# Fitting a helical minibinder to a GIY-YIG domain

The methionine that begins the target chain lies right in the binding site, among helices, strands and loops. The target is a GIY-YIG domain-containing protein, and the binder is an 81-residue miniprotein.

Target sequence: MKGSYVLIIEMDREMEIEVGRLGPIIFKKGYYLYVGSAMNGLEARISRHLSKDKKMRWHVDYILGIGKIVDIYIKPHERVECLIAEKLSRIFDSIPKFGSSDCKCRSHLFYSRNLKQAKDTLSSLGLMRGMFLNR

Starting binder: QLSEAEERRKIREEFNKGMTKLLKKGKASVLDAIRLFLYFNSSNKSAADMIKAFEKVHGIKLTPEERKEFEKYYEAAKKNQ

Backbone model:
């Protein structure tokens, strides 16, 4: 299945890490929203993000090494990651140039102190929460 | 026009079929499939019933070690609710 997605990544403490060529970045305690597209398949892409046995390839791999995925939202069959990123940039602070080397967006990583606000925002954009697929 | 619940069910089924293809091609591990299944298919069923559902969905049988990993991820997923 093709589509776009958002990972909600929890940081349980503030940490500074080297994010490839972006250099040192301070990640605050709270929630990070990572926007991606998987036009070659959501299944493989999300499985890779959930896996701990992977080579560091993308900027998101570095934050996933120190944070925890606590929720996943999807937009099936649509390539709308830049549209989602644009809308999130109006609400949340961003990490400049993060995950955007392959598109014109300024960033694909956003920060929220409030998990409920993050979830409510993603739902208001028409994204489907993964956990609700069972319910 | 599909109901919201029916749309979610169809998306879940499409996800499961996609993962089965990756498993059969050797492009995903069984552990990858367990993680994805539990993220999009978790419920209040027992771990044993969820394992049976996983095995039926993907047409595979888990080893004893893989069953232990399934149970571990299932308990973690339940806490994340």
């Amino acid at each position: 299945m093709k589509g776009s997605y958002v990972l909600i990544i929890e940081m349980d403490r503030e940490m500074e890490i080297e994010v490839g060529r972006l250099g040192p970045i301070i990640f605050k305690k709270g929630y990070y929203l990572y926007v991606g597209s998987a036009m070659n398949g959501l299944e493989a892409r999300i499985s890779r993000h959930l896996s701990k046995d992977k080579k560091m390839r993308w900027h998101v791999d570095y934050i996933l090494g120190i944070g925890k995925i606590v929720d996943i939202y999807i937009k099936p069959h649509e390539r709308v990651e830049c549209l989602i990123a644009e809308k999130l940039s109006r609400i949340f602070d961003s990490i400049p140039k993060f995950g955007s080397s392959d598109c014109k967006c300024r960033s694909h990583l956003f920060y929220s102190r409030n998990l409920k606000q993050a979830k409510d925002t993603l739902s208001s954009l028409g994204l489907m929460r993964g956990m609700f697929l069972n319910r | 026009q599909l109901s919201e619940a029916e749309e979610r069910r169809k998306i879940r089924e499409e996800f499961n079929k996609g993962m089965t293809k990756l498993l059969k091609k050797g492009k995903a591990s069984v552990l990858d499939a367990i993680r994805l299944f539990l993220y999009f298919n978790s419920s209040n069923k027992s771990a044993a019933d969820m394992i049976k559902a996983f095995e039926k969905v993907h047409g595979i049988k888990l080893t004893p070690e893989e069953r232990k990993e399934f149970e571990k991820y299932y308990e973690a997923a339940k806490k994340n609710q």

Every structure and effect here comes from a computational model's assessment of the interface, and none is measured. Initially, binder helix 1 runs past target M1, E43, H77 and M128, while helix 2 covers target I46, L50, the strand around I72, and G130 to N134. Each candidate is compared with the working design, meaning the best so far.

## Helix 4, helix 1 and the loop after helix 2

It would seem from the model that N80A leaves affinity where it was. Neither side chain holds a steady contact from this helix 4 position, so the working design stays.

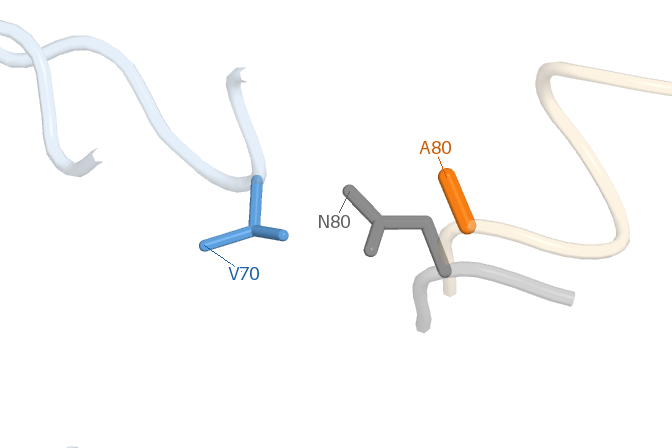
N80A near target V70, with old side chains gray, new ones orange and target residues blue throughout the close-ups. Only one of the repeated predictions is pictured each time, with dashes for its possible hydrogen bonds; the discussion ignores those that don't recur across predictions.

With E14D+G18A in helix 1, predicted binding is diminished. The shorter aspartate still touches target M1 but loses the hydrogen bond to target H77, perhaps for lack of reach. A18 adds packing against target E43, while binder M19 loses its contact there.

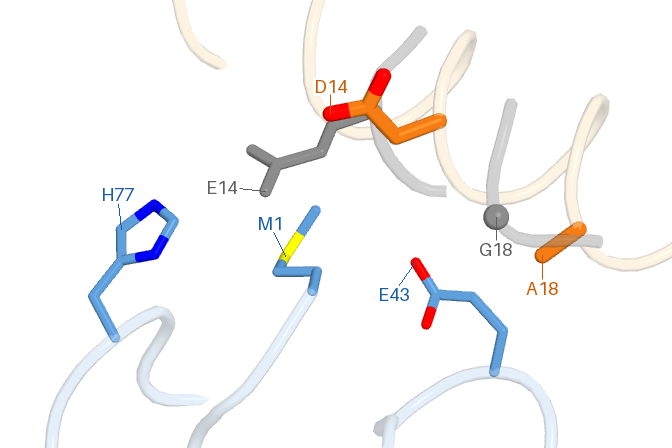
E14D+G18A with target M1, E43 and H77.

Between the working design and the S43D variant, the model favors neither. This loop serine only grazes target N134, and aspartate finds no steady partner, so little seems to be at stake.

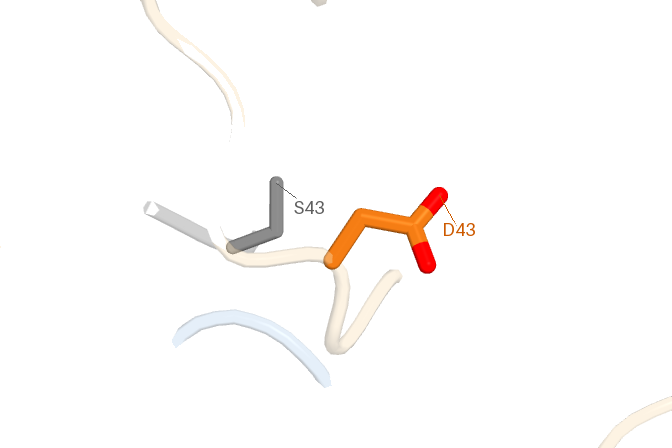
S43D, with the old binder laid onto the new pose and no target residue close enough to draw.

## Where helices 1 and 2 meet the target

Once L22Y+R35E is made, the binder is expected to grip more loosely. In helix 1, Y22 keeps leucine's contact with target A44, adds E43 and hydrogen-bonds to the target N40 backbone. In helix 2, reversing the charge at 35 trades target S51 for L50. Binder L36 and F40 also lose contacts with target E43 and I46, respectively, so the new bond may come at the expense of fit.

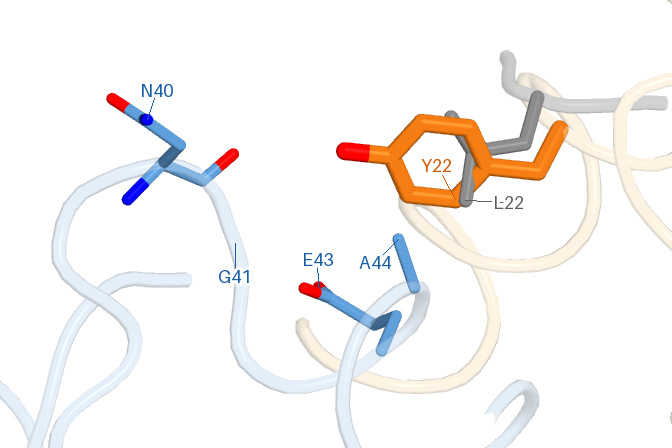
L22Y with target N40, G41, E43 and A44.

In the F40T variant, the modelled interaction is preserved. The helix 2 ring packs against target I46, G130 and L133, whereas threonine offers just a backbone-to-backbone hydrogen bond with L133. That may compensate, but with no gain, F40 stays.

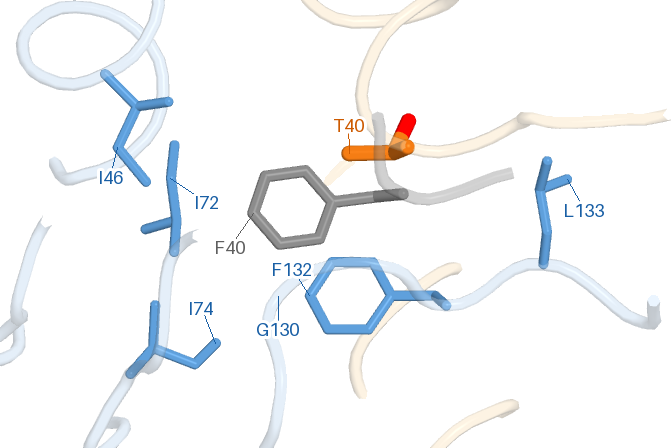
F40T with target I46, I72, I74, G130, F132 and L133.

G18R+Y39R appears to leave predicted affinity far lower, and the model cannot place the binder reliably. G18 had hardly reached target E43, while Y39 in helix 2 lay against target L50, D71, I72 and M131 and bonded to the V70 and D71 backbone. A charge in that largely greasy patch is a plausible problem, as is crowding at 18.

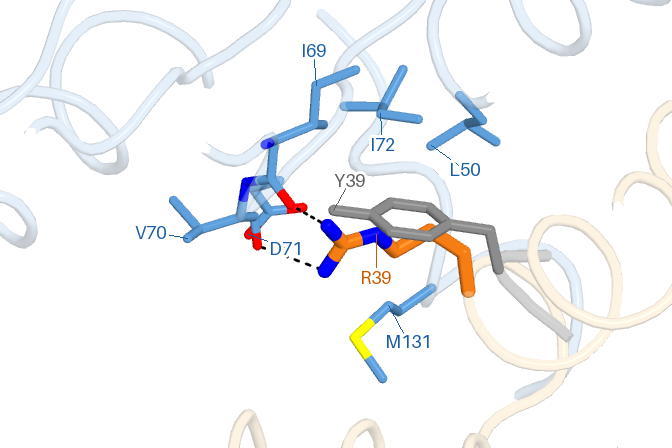
Y39R with target L50, I69, V70, D71, I72 and M131.

With R8E+E14R, both in helix 1, computed binding drops. R8 rests on target M128 and F132, but glutamate merely brushes M128. R14 keeps target M1 and loses the H77 bond, possibly because arginine cannot accept a hydrogen bond as glutamate does.

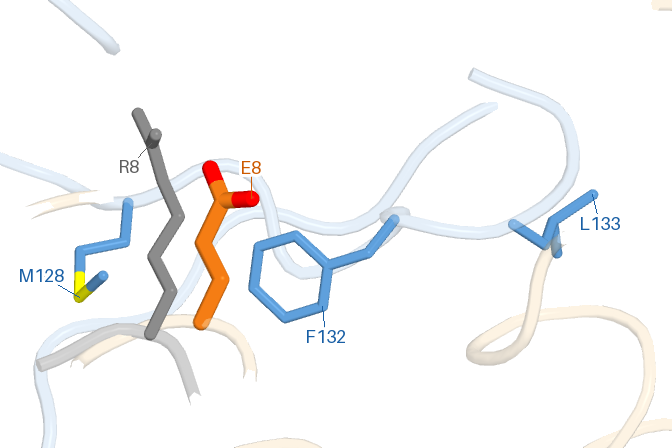
R8E with target M128, F132 and L133.

Of the working design and R8F+G18S, the better predicted binder is the working design. F8 retains target M128 but not F132, and binder E7 loses M128. S18 gains hydrogen bonds to target E43 and the M1 backbone, so added bonds are no guarantee of progress. The contacts do not settle which substitution costs more.

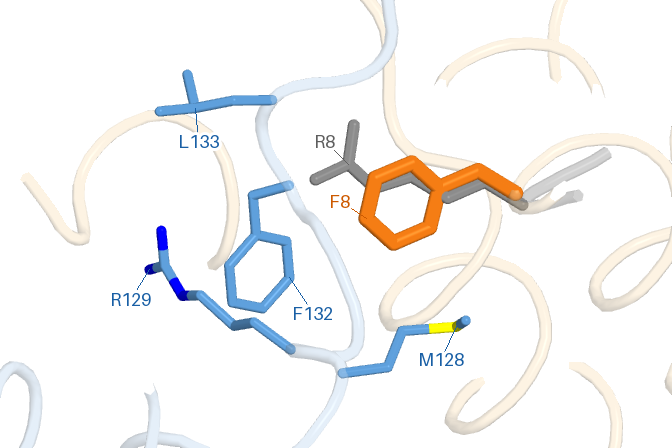
R8F with target M128, R129, F132 and L133.

Once L36Y+F40D is made in helix 2, the expected grip is far looser, with no dependable pose. L36 had packed on target E43 and I46, and F40 on target I46, G130 and L133. Since threonine is tolerated at 40, losing the ring seems an insufficient explanation. Burying aspartate's charge or tyrosine's hydroxyl could be the trouble.

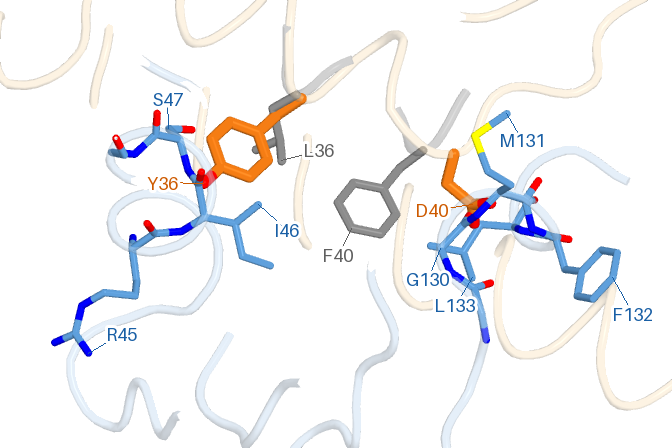
L36Y+F40D laid onto the earlier design's pose, with target residues including I46, S47, G130 and L133.

In the R12F+N41T variant, the predicted interaction holds about level. F12 in helix 1 gives up arginine's bond to the target L133 backbone, and T41 in helix 2 loses the backbone bond to target N134, only skimming M131. The pose shifts and binder Y39 gains a backbone bond with target M131, which may offset the losses. Neither substitution is kept.

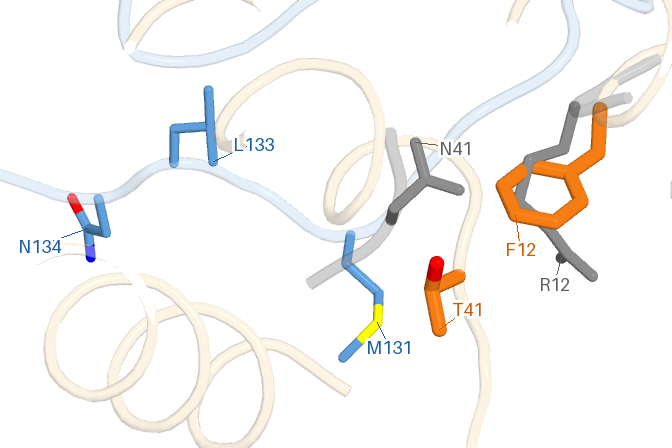
R12F+N41T with target M131, L133 and N134.

## The target strand and the M1 patch

The model suggests that F15L+Y39F leaves affinity higher, and this becomes the working design. In helix 1, L15 keeps target M1 and E43 while releasing L42 and I46. F39 sheds tyrosine's backbone bonds, retains its packing and adds target I69. A plain ring may suit this hydrophobic surface, though neither substitution is tested alone.

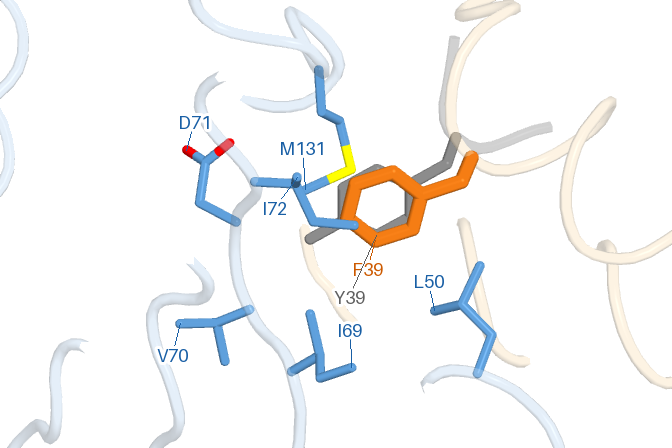
Y39F with target L50, I69, V70, D71, I72 and M131.

With I11V+F39L, modelled binding is preserved. Valine in helix 1 keeps isoleucine's contacts with target M1, P76 and M128. L39 holds only target I72 and M131, hinting that hydrophobic character matters more here than a ring. The working design is unchanged.

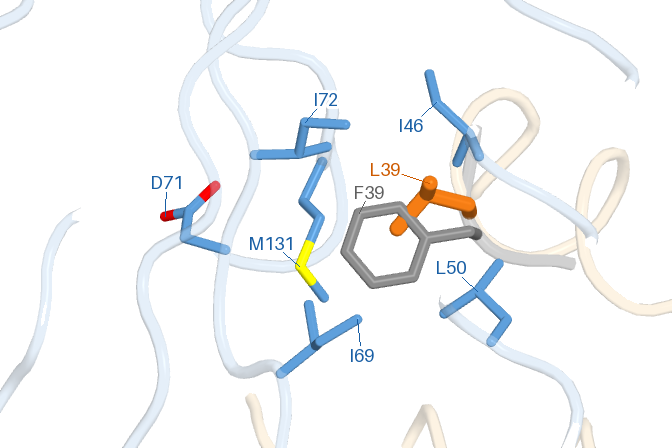
F39L with target I46, L50, I69, D71, I72 and M131.

Between the working design and E14K+R35E, the prediction favors the working design by a wide margin. K14 touches target M1 without bonding to H77, and E35 keeps target L50 but loses S51. Binder D32 also loses its backbone bond to target S47. Both positions have appeared in earlier losing pairs, so either charge reversal could contribute.

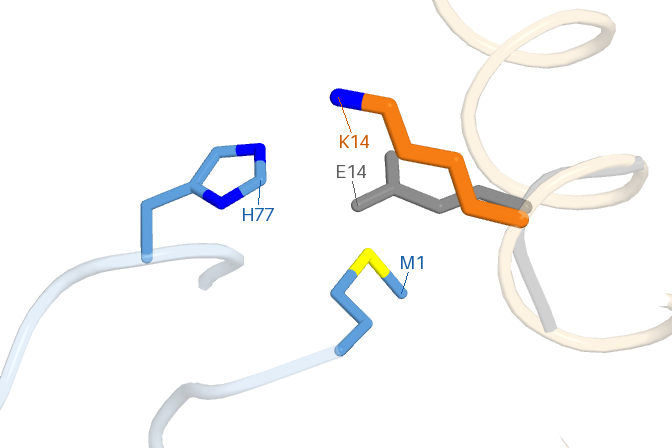
E14K with target M1 and H77.

Once R8I+E14M is made, the binder is expected to hold far more loosely, and its placement becomes uncertain. In the working design, R8 bonds to the target R129 backbone and packs on F132, while E14 bonds to target H77. Neither hydrophobic replacement can reproduce those polar links.

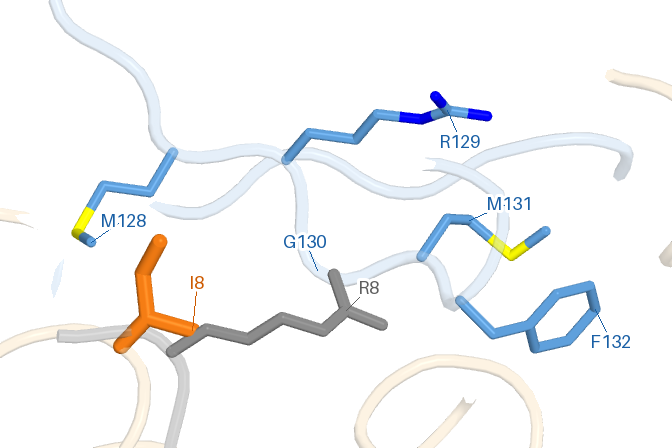
R8I with target M128, R129, G130, M131 and F132.

In the variant with R8E alone, the computed interaction is maintained, and R8 stays. Glutamate exchanges target R129 and F132 for M128, while binder R12 picks up F132. This points toward E14R as the liability in the earlier R8E+E14R pair, although the background has since changed.

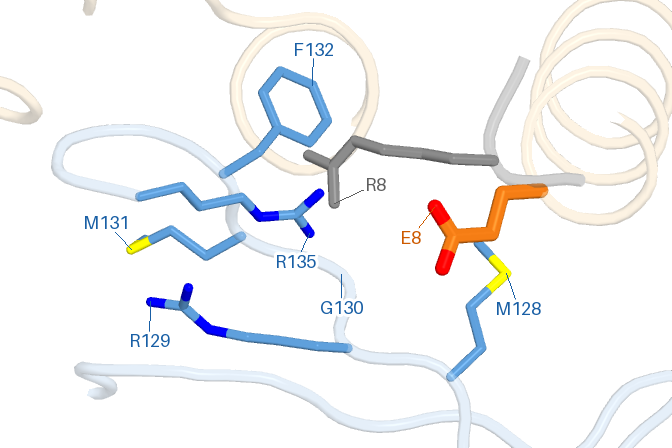
R8E with target M128, R129, G130, M131, F132 and R135.

E14R+L15D would seem to leave predicted affinity much lower, with no trustworthy pose. Besides removing the glutamate that bonds to target H77, it puts an acid where leucine packed against target M1 and E43. Repulsion from E43 is a reasonable suspicion.

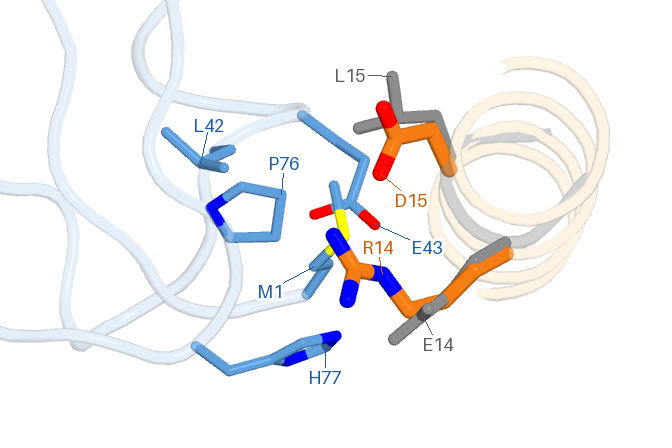
E14R+L15D laid onto the earlier design's pose, with target M1, L42, E43, P76 and H77.

## The target helix around S47, and binder helix 4

With D32A in helix 2, predicted binding is enhanced, and the substitution joins the working design. A backbone hydrogen bond to target S47 gives way to packing on that residue. The pose shifts, with binder R35 bonding to the target L50 backbone and binder F39 adding target V70 and a backbone bond with M131. A small, uncharged side chain probably lets the helix settle better.

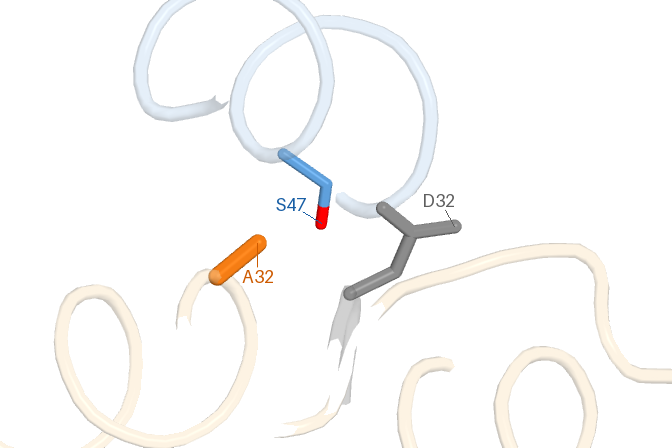
D32A with target S47.

Of the working design and the K72M variant, neither is the stronger predicted binder. This helix 4 position makes no lasting contact with either side chain, and lysine stays.

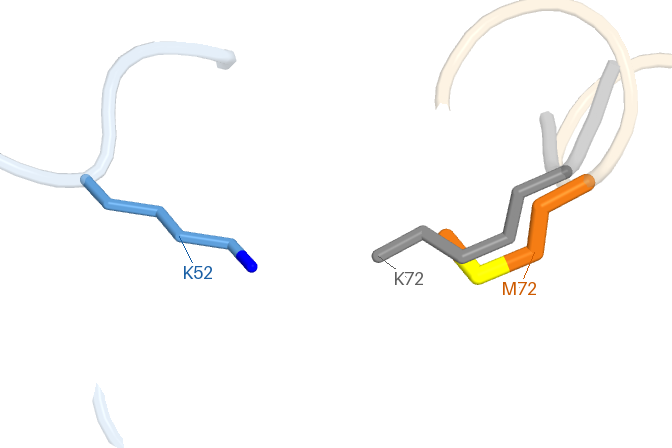
K72M near target K52.

Once L36F+A77V is made, the binder is expected to grip far more tightly, and both substitutions are kept. L36 touches only target I46 at this stage, whereas F36 spans target E43, I46 and L50. In helix 4, V77 packs on target M131, which alanine only grazed. Binder R8 also gains bonds to the target F132 and R135 backbone. Both larger side chains plausibly fill spare space, but their shares cannot be separated.

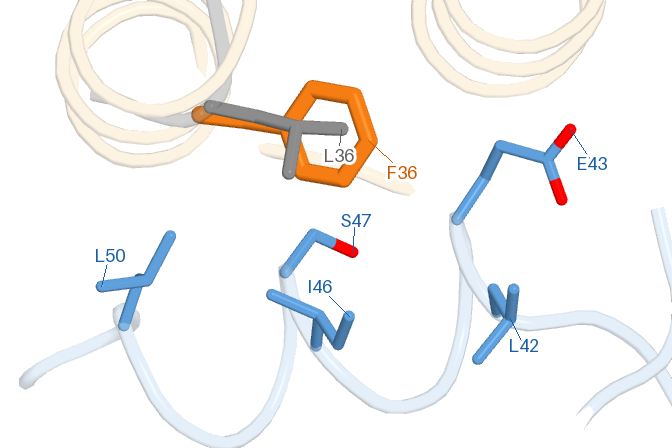
L36F with target L42, E43, I46, S47 and L50.

## What the target asks of a binder

The best design carries F15L+D32A+L36F+Y39F+A77V. It is predicted to bind far better than the start, with a confidently modelled interface.

Final binder: QLSEAEERRKIREELNKGMTKLLKKGKASVLAAIRFFLFFNSSNKSAADMIKAFEKVHGIKLTPEERKEFEKYYEAVKKNQ

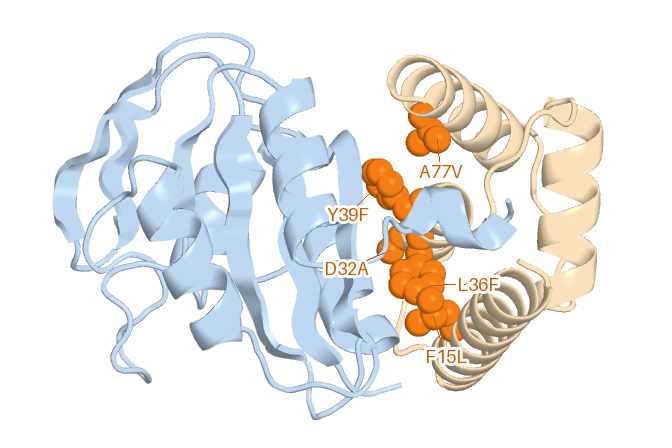
The final complex, with the target pale blue, the binder pale orange and side chains that differ from the start as orange spheres.

The predictions favor a hydrophobic face on binder helix 2. F36 covers target I46 and L50, F39 lies along the I69 to I72 strand, and F40 reaches target I74 and L133, though position 40 has tolerated threonine. Alanine suits position 32 beside target S47, and valine at 77 supplies packing on target M131.

On helix 1, they favor nonpolar side chains at 11 and 15 against target M1. E14 is worth keeping: every pair that replaces it fares worse, although it is never changed alone and its H77 bond is absent from the final model. R35 deserves similar caution, while binder positions 8, 12, 41, 43, 72 and 80 each accept a substitution.

The predictions argue against charges at 15, 39 and 40, and against reversing the charge at 14 or 35, with the caveat that all these warnings come from paired substitutions.